# Redesigning a minibinder against LolA

Our target is the cell envelope biogenesis protein LolA, from Campylobacterales.

Target sequence: MIKALFLTLFAINIFAQTIHFEESKYIDALDTSTKKTGYINFKEDSIETSYENSDEVLLFQEDTLFIKKKDETVEIDLNRDMPKKIYYTLLEAIYLDDISNLELYFEIEQKNDEVFLKPKSIVANYIKSINYKKNKKLEYLHINMLNNDRISIEQID

Starting binder: SEREAEMEERAREIARGLSAPFREDPGLAERIDARLSRNANTAYSRALLELARAYRATGSEEALVEVLRRYASPAVFDQLSFFLLMLHP

Predicted starting complex, target first:
């Protein structure tokens, strides 16, 4: 009994991980860059993102993004927002070290520790290229869009 | 058609998504207009330029829907959705 209870508690704890990250965004239509830092909490069936100096919490669960701010919650169906769906699919693939779900959207090339994602038909309408490098921690994730916007994410803990 | 109804719904969602930041930052539409007036070489950038100009002229979400109807395509709307993501997480 005690061993089974211990293993159950241990297994639950193994499935939760929080990283400290920096997000850089370049918006071409404004010629402006912004930087934010925050935390991404990876759980078995969800990804929760929060930013420093913001009370807004983003919860990705089952292809839905919940944006929570004080008393308000906005739900976004990511099946109708492929850009956001791709973003969270990338985070899941990186966290799980499992790129199989990315094969639906990208041709994948791995060179050394770097992964290059070339968009397939549907995704090629808005993504130009994606590359990331993870060696124990996420050194960088670069998302380049056709509209010349860019998102970069780096684990800083 | 079902496709037309879906694109209309997307157009209204994008217009709603743009209206808040345009209203909250009155200079935003002006900066987009200034930036893109020089190099709007794609359907996306022309659509965004016209959206900024329409909002500057009218302050009207419905005017944004009218622009989006003229530029309705999955590629343009997907890029506009990314633009909205860039403005807000």

Every structure and binding effect we look at is a computational prediction, not something measured in a laboratory.

## 1. Met86 to Tyr

We begin by changing the binder's Met86 to Tyr, and interaction with the target is predicted to be strongly disfavoured. In helix 5, methionine nestles among the target's Lys25, Ile27, Met145, Asp149 and Ile151. Tyrosine gains a backbone hydrogen bond to Lys25 but loses Ile27, Met145 and Asp149. A rigid ring probably cannot follow this surface as a flexible chain does. The starting design remains our best so far, the incumbent.

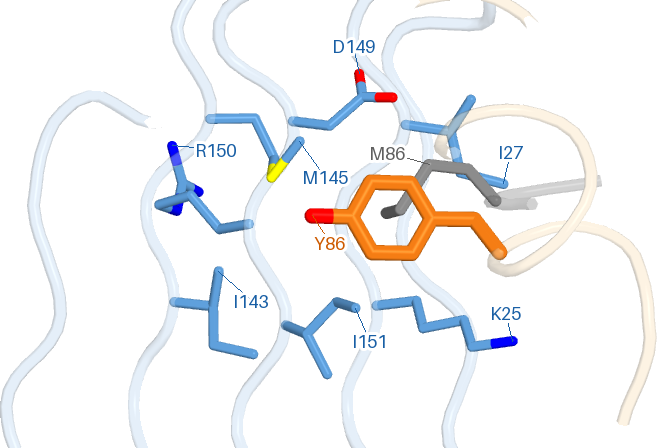
Met86 to Tyr, old side chain gray and new orange, with target residues including Lys25, Ile27, Met145 and Ile151 in blue. These views use one predicted model apiece and draw its polar contacts as dashes; some don't hold up in repeat predictions, and the text doesn't count them.

## 2. Glu13 to Asp

Against the incumbent, Glu13 to Asp is predicted to give a better binder. The shorter acid, in helix 1, only grazes the target's Arg80, where glutamate made a salt bridge. Elsewhere, binder Phe82 gains contact with target Ile151, so the benefit may be indirect. We carry Asp13 forward.

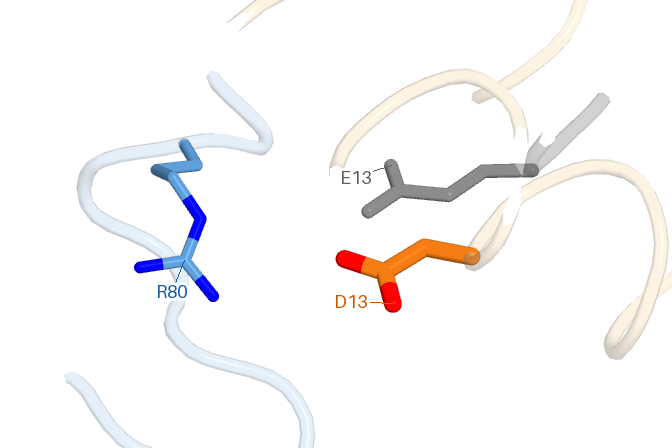
Glu13 to Asp, beside target Arg80.

## 3. Tyr44 to Phe

In this model, Tyr44 to Phe appears to leave binding about the same. The ring, in helix 3, still rests against the target's Asn147, but its hydrogen bond goes with the hydroxyl. Packing alone seems sufficient in this background. The incumbent keeps Tyr44.

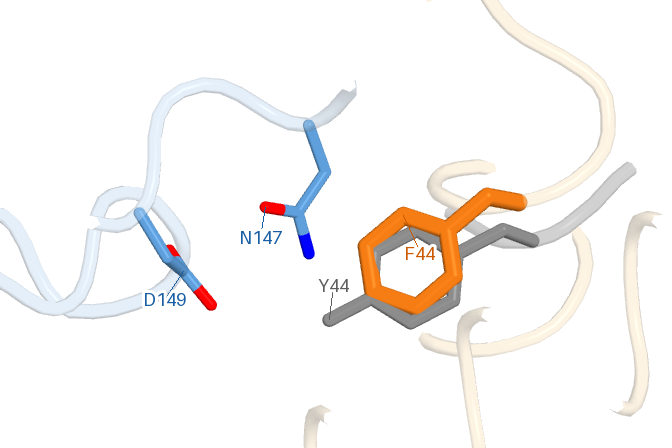
Tyr44 to Phe, with target Asn147 and Asp149.

## 4. Leu85 to Met and Met86 to Glu

Now we compare Leu85 to Met plus Met86 to Glu with the incumbent, and predicted binding is far worse. Met85 keeps contact with target Tyr87 and adds Lys84, but loses a backbone hydrogen bond to target Lys25, as does binder His88. Glu86 puts a negative charge beside the target's Asp149 and two isoleucines. Repulsion is a plausible cause, though we cannot separate the substitutions. We keep neither.

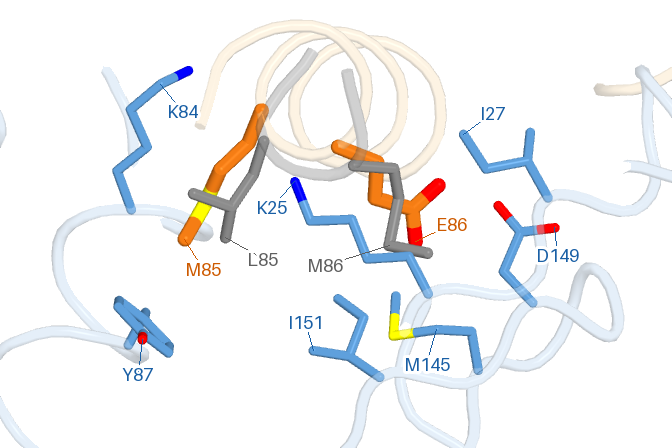
Leu85 to Met and Met86 to Glu, near target Lys25, Tyr87 and Asp149.

## 5. Asp78 to Leu and Phe82 to Tyr

With Asp78 to Leu and Phe82 to Tyr, both in helix 5, the interaction is expected to be disfavoured. Leu78 touches the target's Pro83 and Tyr126, just as aspartate did. Tyr82 gains a hydrogen bond to target Tyr126 but loses Ile151. Either change in polarity could be responsible, and the incumbent stands.

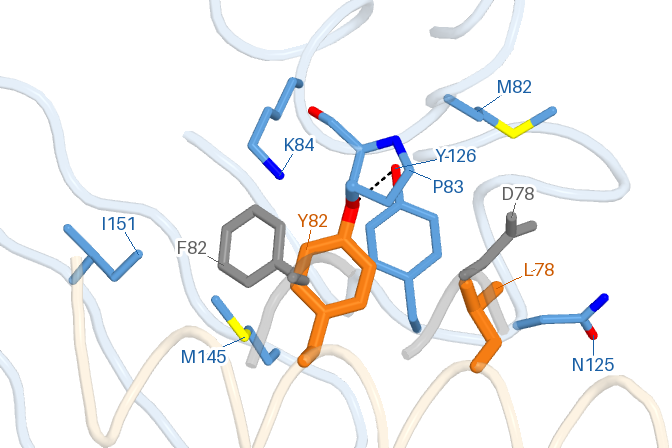
Asp78 to Leu and Phe82 to Tyr, near target Pro83, Tyr126 and Met145.

## 6. Arg10 to His and Ser81 to Arg

Arg10 to His with Ser81 to Arg is predicted to make a poorer binder. Arg10 only brushed the target's Arg80, so histidine gives up little. Ser81, however, sat against target Pro83 with a backbone hydrogen bond to Lys84, and arginine finds no lasting contact. That spot may need a small residue, although the pair leaves this unproven. Both are dropped.

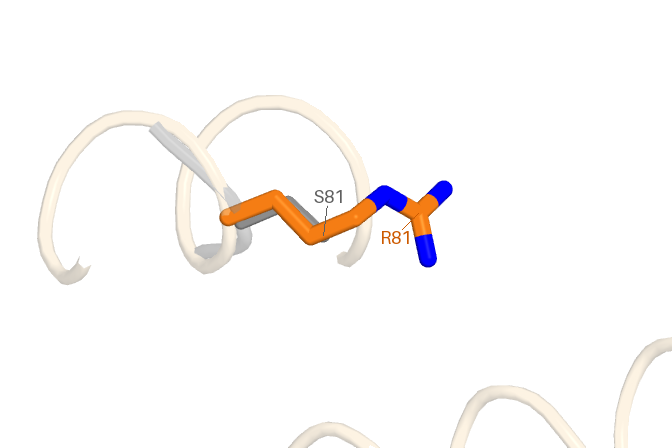
Ser81 to Arg, with the previous binder superimposed on the new pose.

## 7. Arg35 to Tyr and Pro89 to Trp

In this model, Arg35 to Tyr with Pro89 to Trp appears to leave the design much worse at binding. Arg35, in helix 2, forms salt bridges with the target's Asp28 and Asp31 and a hydrogen bond to the Asp28 backbone. Tyrosine merely lies against that loop. At the binder's tail, Trp89 trades target Tyr51 for Ile67. Lost charge pairing probably contributes, and we keep neither substitution.

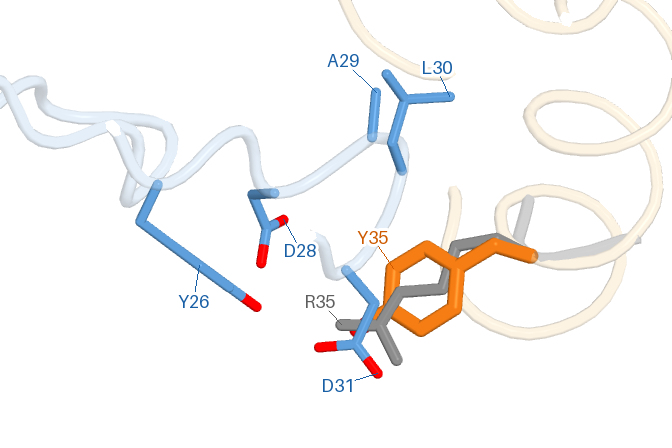
Arg35 to Tyr, with target Tyr26 and Asp28 through Asp31.

## 8. Ile32 to Tyr

Next we set Ile32 to Tyr against the incumbent, and its computed binding is far worse. Isoleucine touches the target's Leu30, while tyrosine also reaches Ile27 and Ala29. But notice its helix 2 neighbours: Leu28 loses target Leu30, and Arg35 loses its bonds to target Asp28. The larger ring seems to disturb their fit, so Ile32 stays.

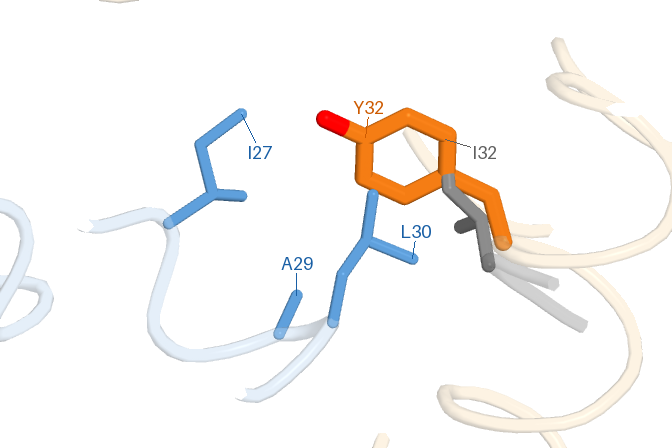
Ile32 to Tyr, with target Ile27, Ala29 and Leu30.

## 9. Ala75 to Ser

Under Ala75 to Ser, interaction with the target is predicted to be favoured. This helix 5 position already touches the target's Asn125. Serine preserves that contact and adds a hydrogen bond to the Asn125 backbone, plausibly a useful gain for very little bulk. Farther away, binder Phe82 picks up target Tyr87, and the binder's His88 and Pro89 engage target Glu56. Ser75 joins the incumbent.

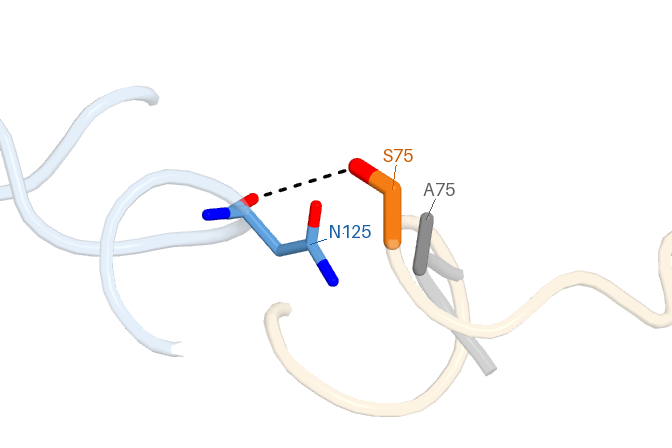
Ala75 to Ser, beside target Asn125.

## 10. Tyr44 to Phe

Against this new incumbent, Tyr44 to Phe is predicted to give a poorer binder. Locally we see what we saw in step 3: packing on target Asn147 survives and the hydrogen bond goes. This time, binder Ser81 and Met86 also lose hydrogen bonds, to target Lys84 and Lys25 respectively, although other contacts form. The cost apparently depends on the background. We retain tyrosine.

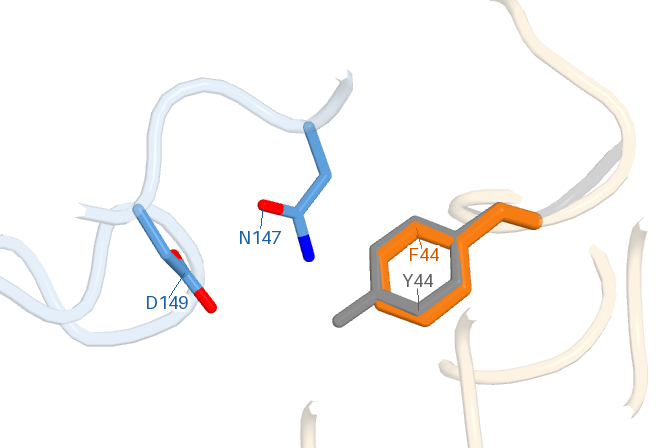
Tyr44 to Phe, again with target Asn147 and Asp149.

## 11. Arg10 to Tyr and Leu85 to Met

As modelled, Arg10 to Tyr with Leu85 to Met appears to weaken binding. Position 10 hardly reaches the target either way. Met85 keeps leucine's contacts and adds target Lys84, while binder Phe82 loses target Tyr87. These contacts do not clearly explain the result, and the incumbent is unchanged.

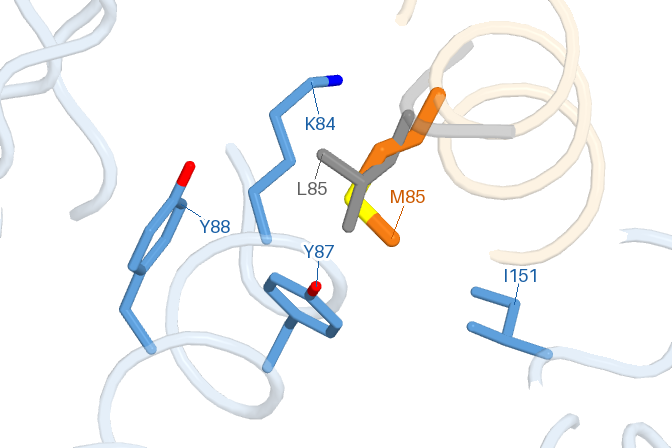
Leu85 to Met, with target Lys84, Tyr87, Tyr88 and Ile151.

## 12. Leu85 to Tyr

We weigh Leu85 to Tyr against the incumbent, and predicted binding comes out far worse. Leucine leans on the target's Tyr87 and makes a backbone hydrogen bond to Lys25. Tyrosine gives up both, lying against Lys25 and Ile151 instead, and distant salt bridges to target Arg80 and Lys69 disappear. Its bulk may shift the binder's seating. Leu85 stays.

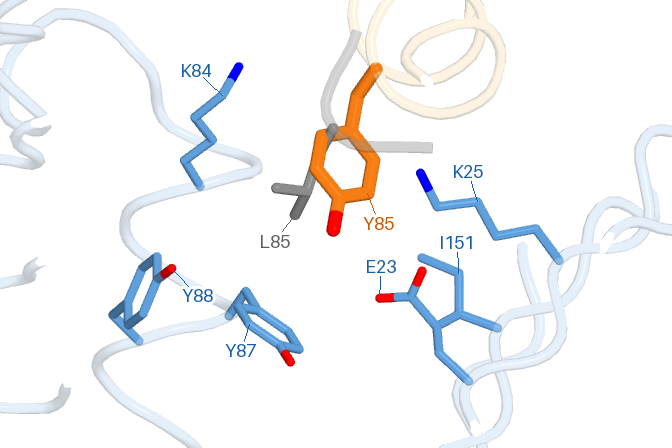
Leu85 to Tyr, near target Lys25, Tyr87 and Ile151.

## 13. Arg35 to His

With Arg35 to His, the interaction is expected to be strongly disfavoured. Histidine preserves the hydrogen bond to the target's Asp28 backbone and the packing on Ala29 and Asp31, but it is shorter and mostly neutral, and the salt bridges vanish. Because position 35 changes alone here, we have better evidence that this acidic loop wants a positive charge. We keep arginine.

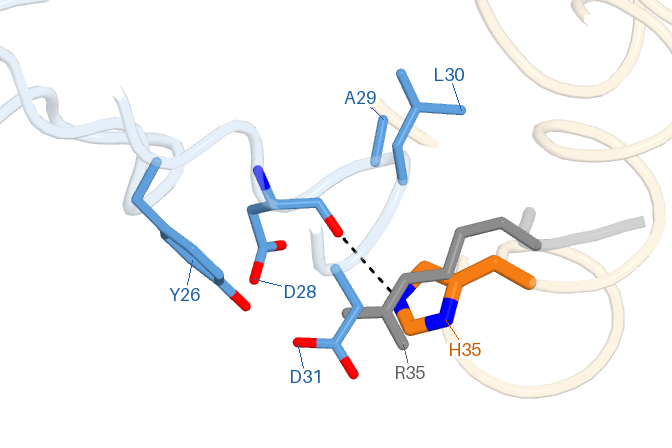
Arg35 to His, near target Asp28, Ala29 and Asp31.

## 14. Tyr44 to Val

Tyr44 to Val is predicted to leave us with a much poorer binder. Valine loses the target's Asn147 altogether, and binder Ser75 loses its hydrogen bond to target Asn125. Taken with the milder phenylalanine results, this suggests that the ring's reach matters more than its hydroxyl. Tyr44 remains.

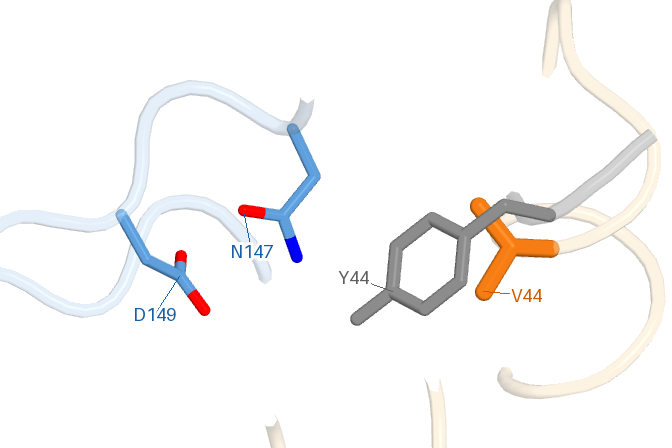
Tyr44 to Val, with target Asn147 and Asp149.

## 15. Asp78 to Tyr

In this model, Asp78 to Tyr appears to make the design worse at binding. Tyrosine holds on to the target's Tyr126 but exchanges Pro83 for Met82 and Ile122. One helical turn along, binder Ser81 loses hydrogen bonds to target Asp81 and Lys84. The new hydrophobic contacts apparently fail to repay such losses, and Asp78 stays.

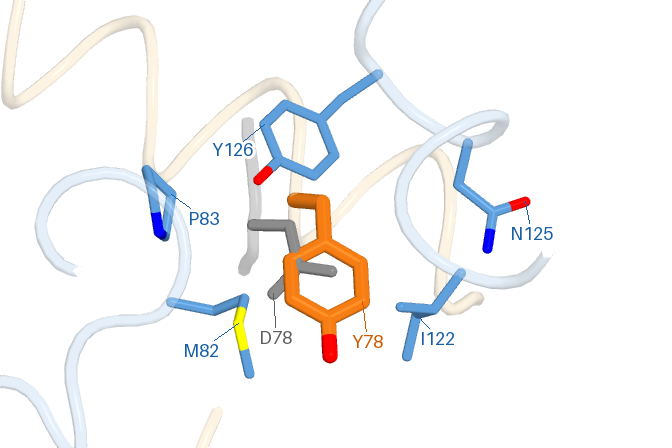
Asp78 to Tyr, near target Met82, Pro83, Ile122 and Tyr126.

## 16. Phe82 to Tyr

Now Phe82 to Tyr faces the incumbent on its own, and its computed binding is far worse. Phenylalanine sits among the target's Pro83, Tyr87, Tyr126, Met145 and Ile151. Tyrosine hydrogen bonds to the Pro83 backbone but loses Tyr87 and Ile151. A hydroxyl probably suits this hydrophobic patch poorly, even with a partner. We discard it.

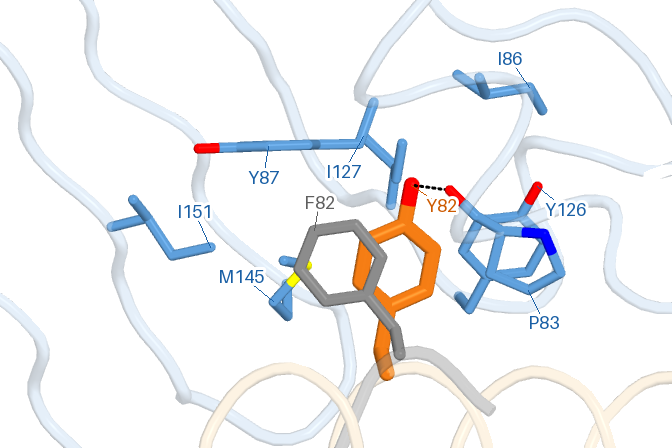
Phe82 to Tyr, near target Pro83, Tyr87, Tyr126, Met145 and Ile151.

## 17. Pro21 to His and Phe82 to Met

Under Pro21 to His with Phe82 to Met, the interaction is predicted to be favoured. Position 21, in helix 1, has no persistent target contact before or after. Met82 retains the target's Pro83, Tyr126 and Met145 and, like tyrosine, loses Tyr87 and Ile151, so those losses alone are unlikely to explain step 16. Binder Met86 also gains contact with target Met145. A flexible, nonpolar chain may let its neighbours settle, but we cannot credit either substitution separately. We keep both.

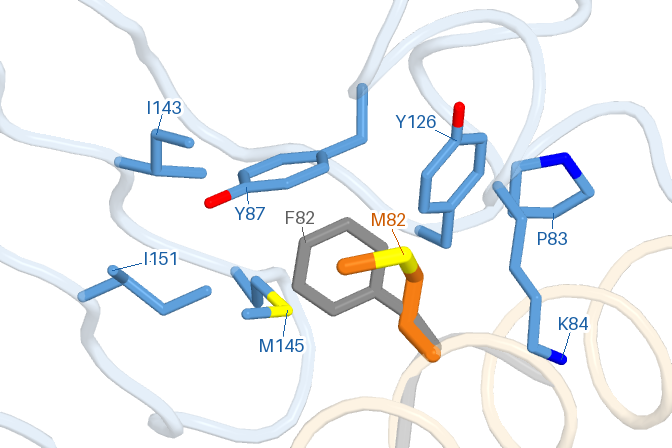
Phe82 to Met, near target Pro83, Tyr126 and Met145.

## What LolA wants from a binder

Our best design carries Asp13, His21, Ser75 and Met82. It is predicted to bind far better than the start, with a confidently modelled interface.

Final binder: SEREAEMEERARDIARGLSAHFREDPGLAERIDARLSRNANTAYSRALLELARAYRATGSEEALVEVLRRYASPSVFDQLSMFLLMLHP

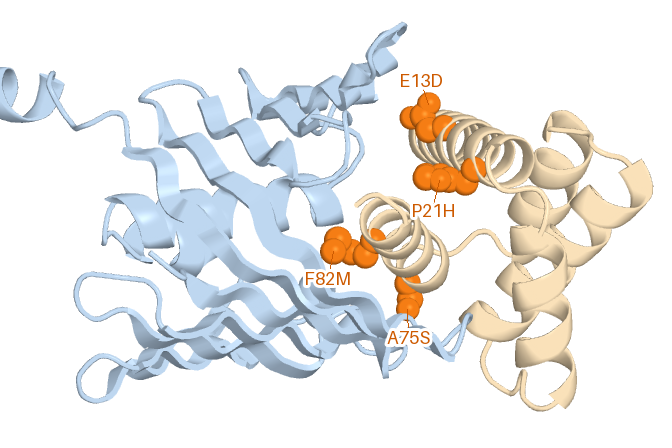
The final complex, target pale blue and binder pale orange, with side chains that differ from the start as orange spheres.

So what do the predictions favour? In binder helix 2, they favour a long, positive Arg35 facing the target's Asp28 and Asp31, with aliphatic Leu28 and Ile32 against target Leu30. In helix 3, they favour an aromatic residue at 44, preferably tyrosine, reaching target Asn147. In helix 1, they prefer aspartate at 13, which forms a salt bridge with target Arg80 in the final model.

Along helix 5, they favour small polar residues at 75, 78 and 81, followed by nonpolar Met82, Leu85 and Met86 over the target's hydrophobic surface around Tyr87, Met145 and Ile151.

They argue against tyrosine at binder positions 32, 78, 82, 85 and 86, against removing the charge at 35 or the ring at 44, and, less certainly, against an acid beside target Asp149. Above all, they favour side chains that fit while leaving their neighbours' contacts intact.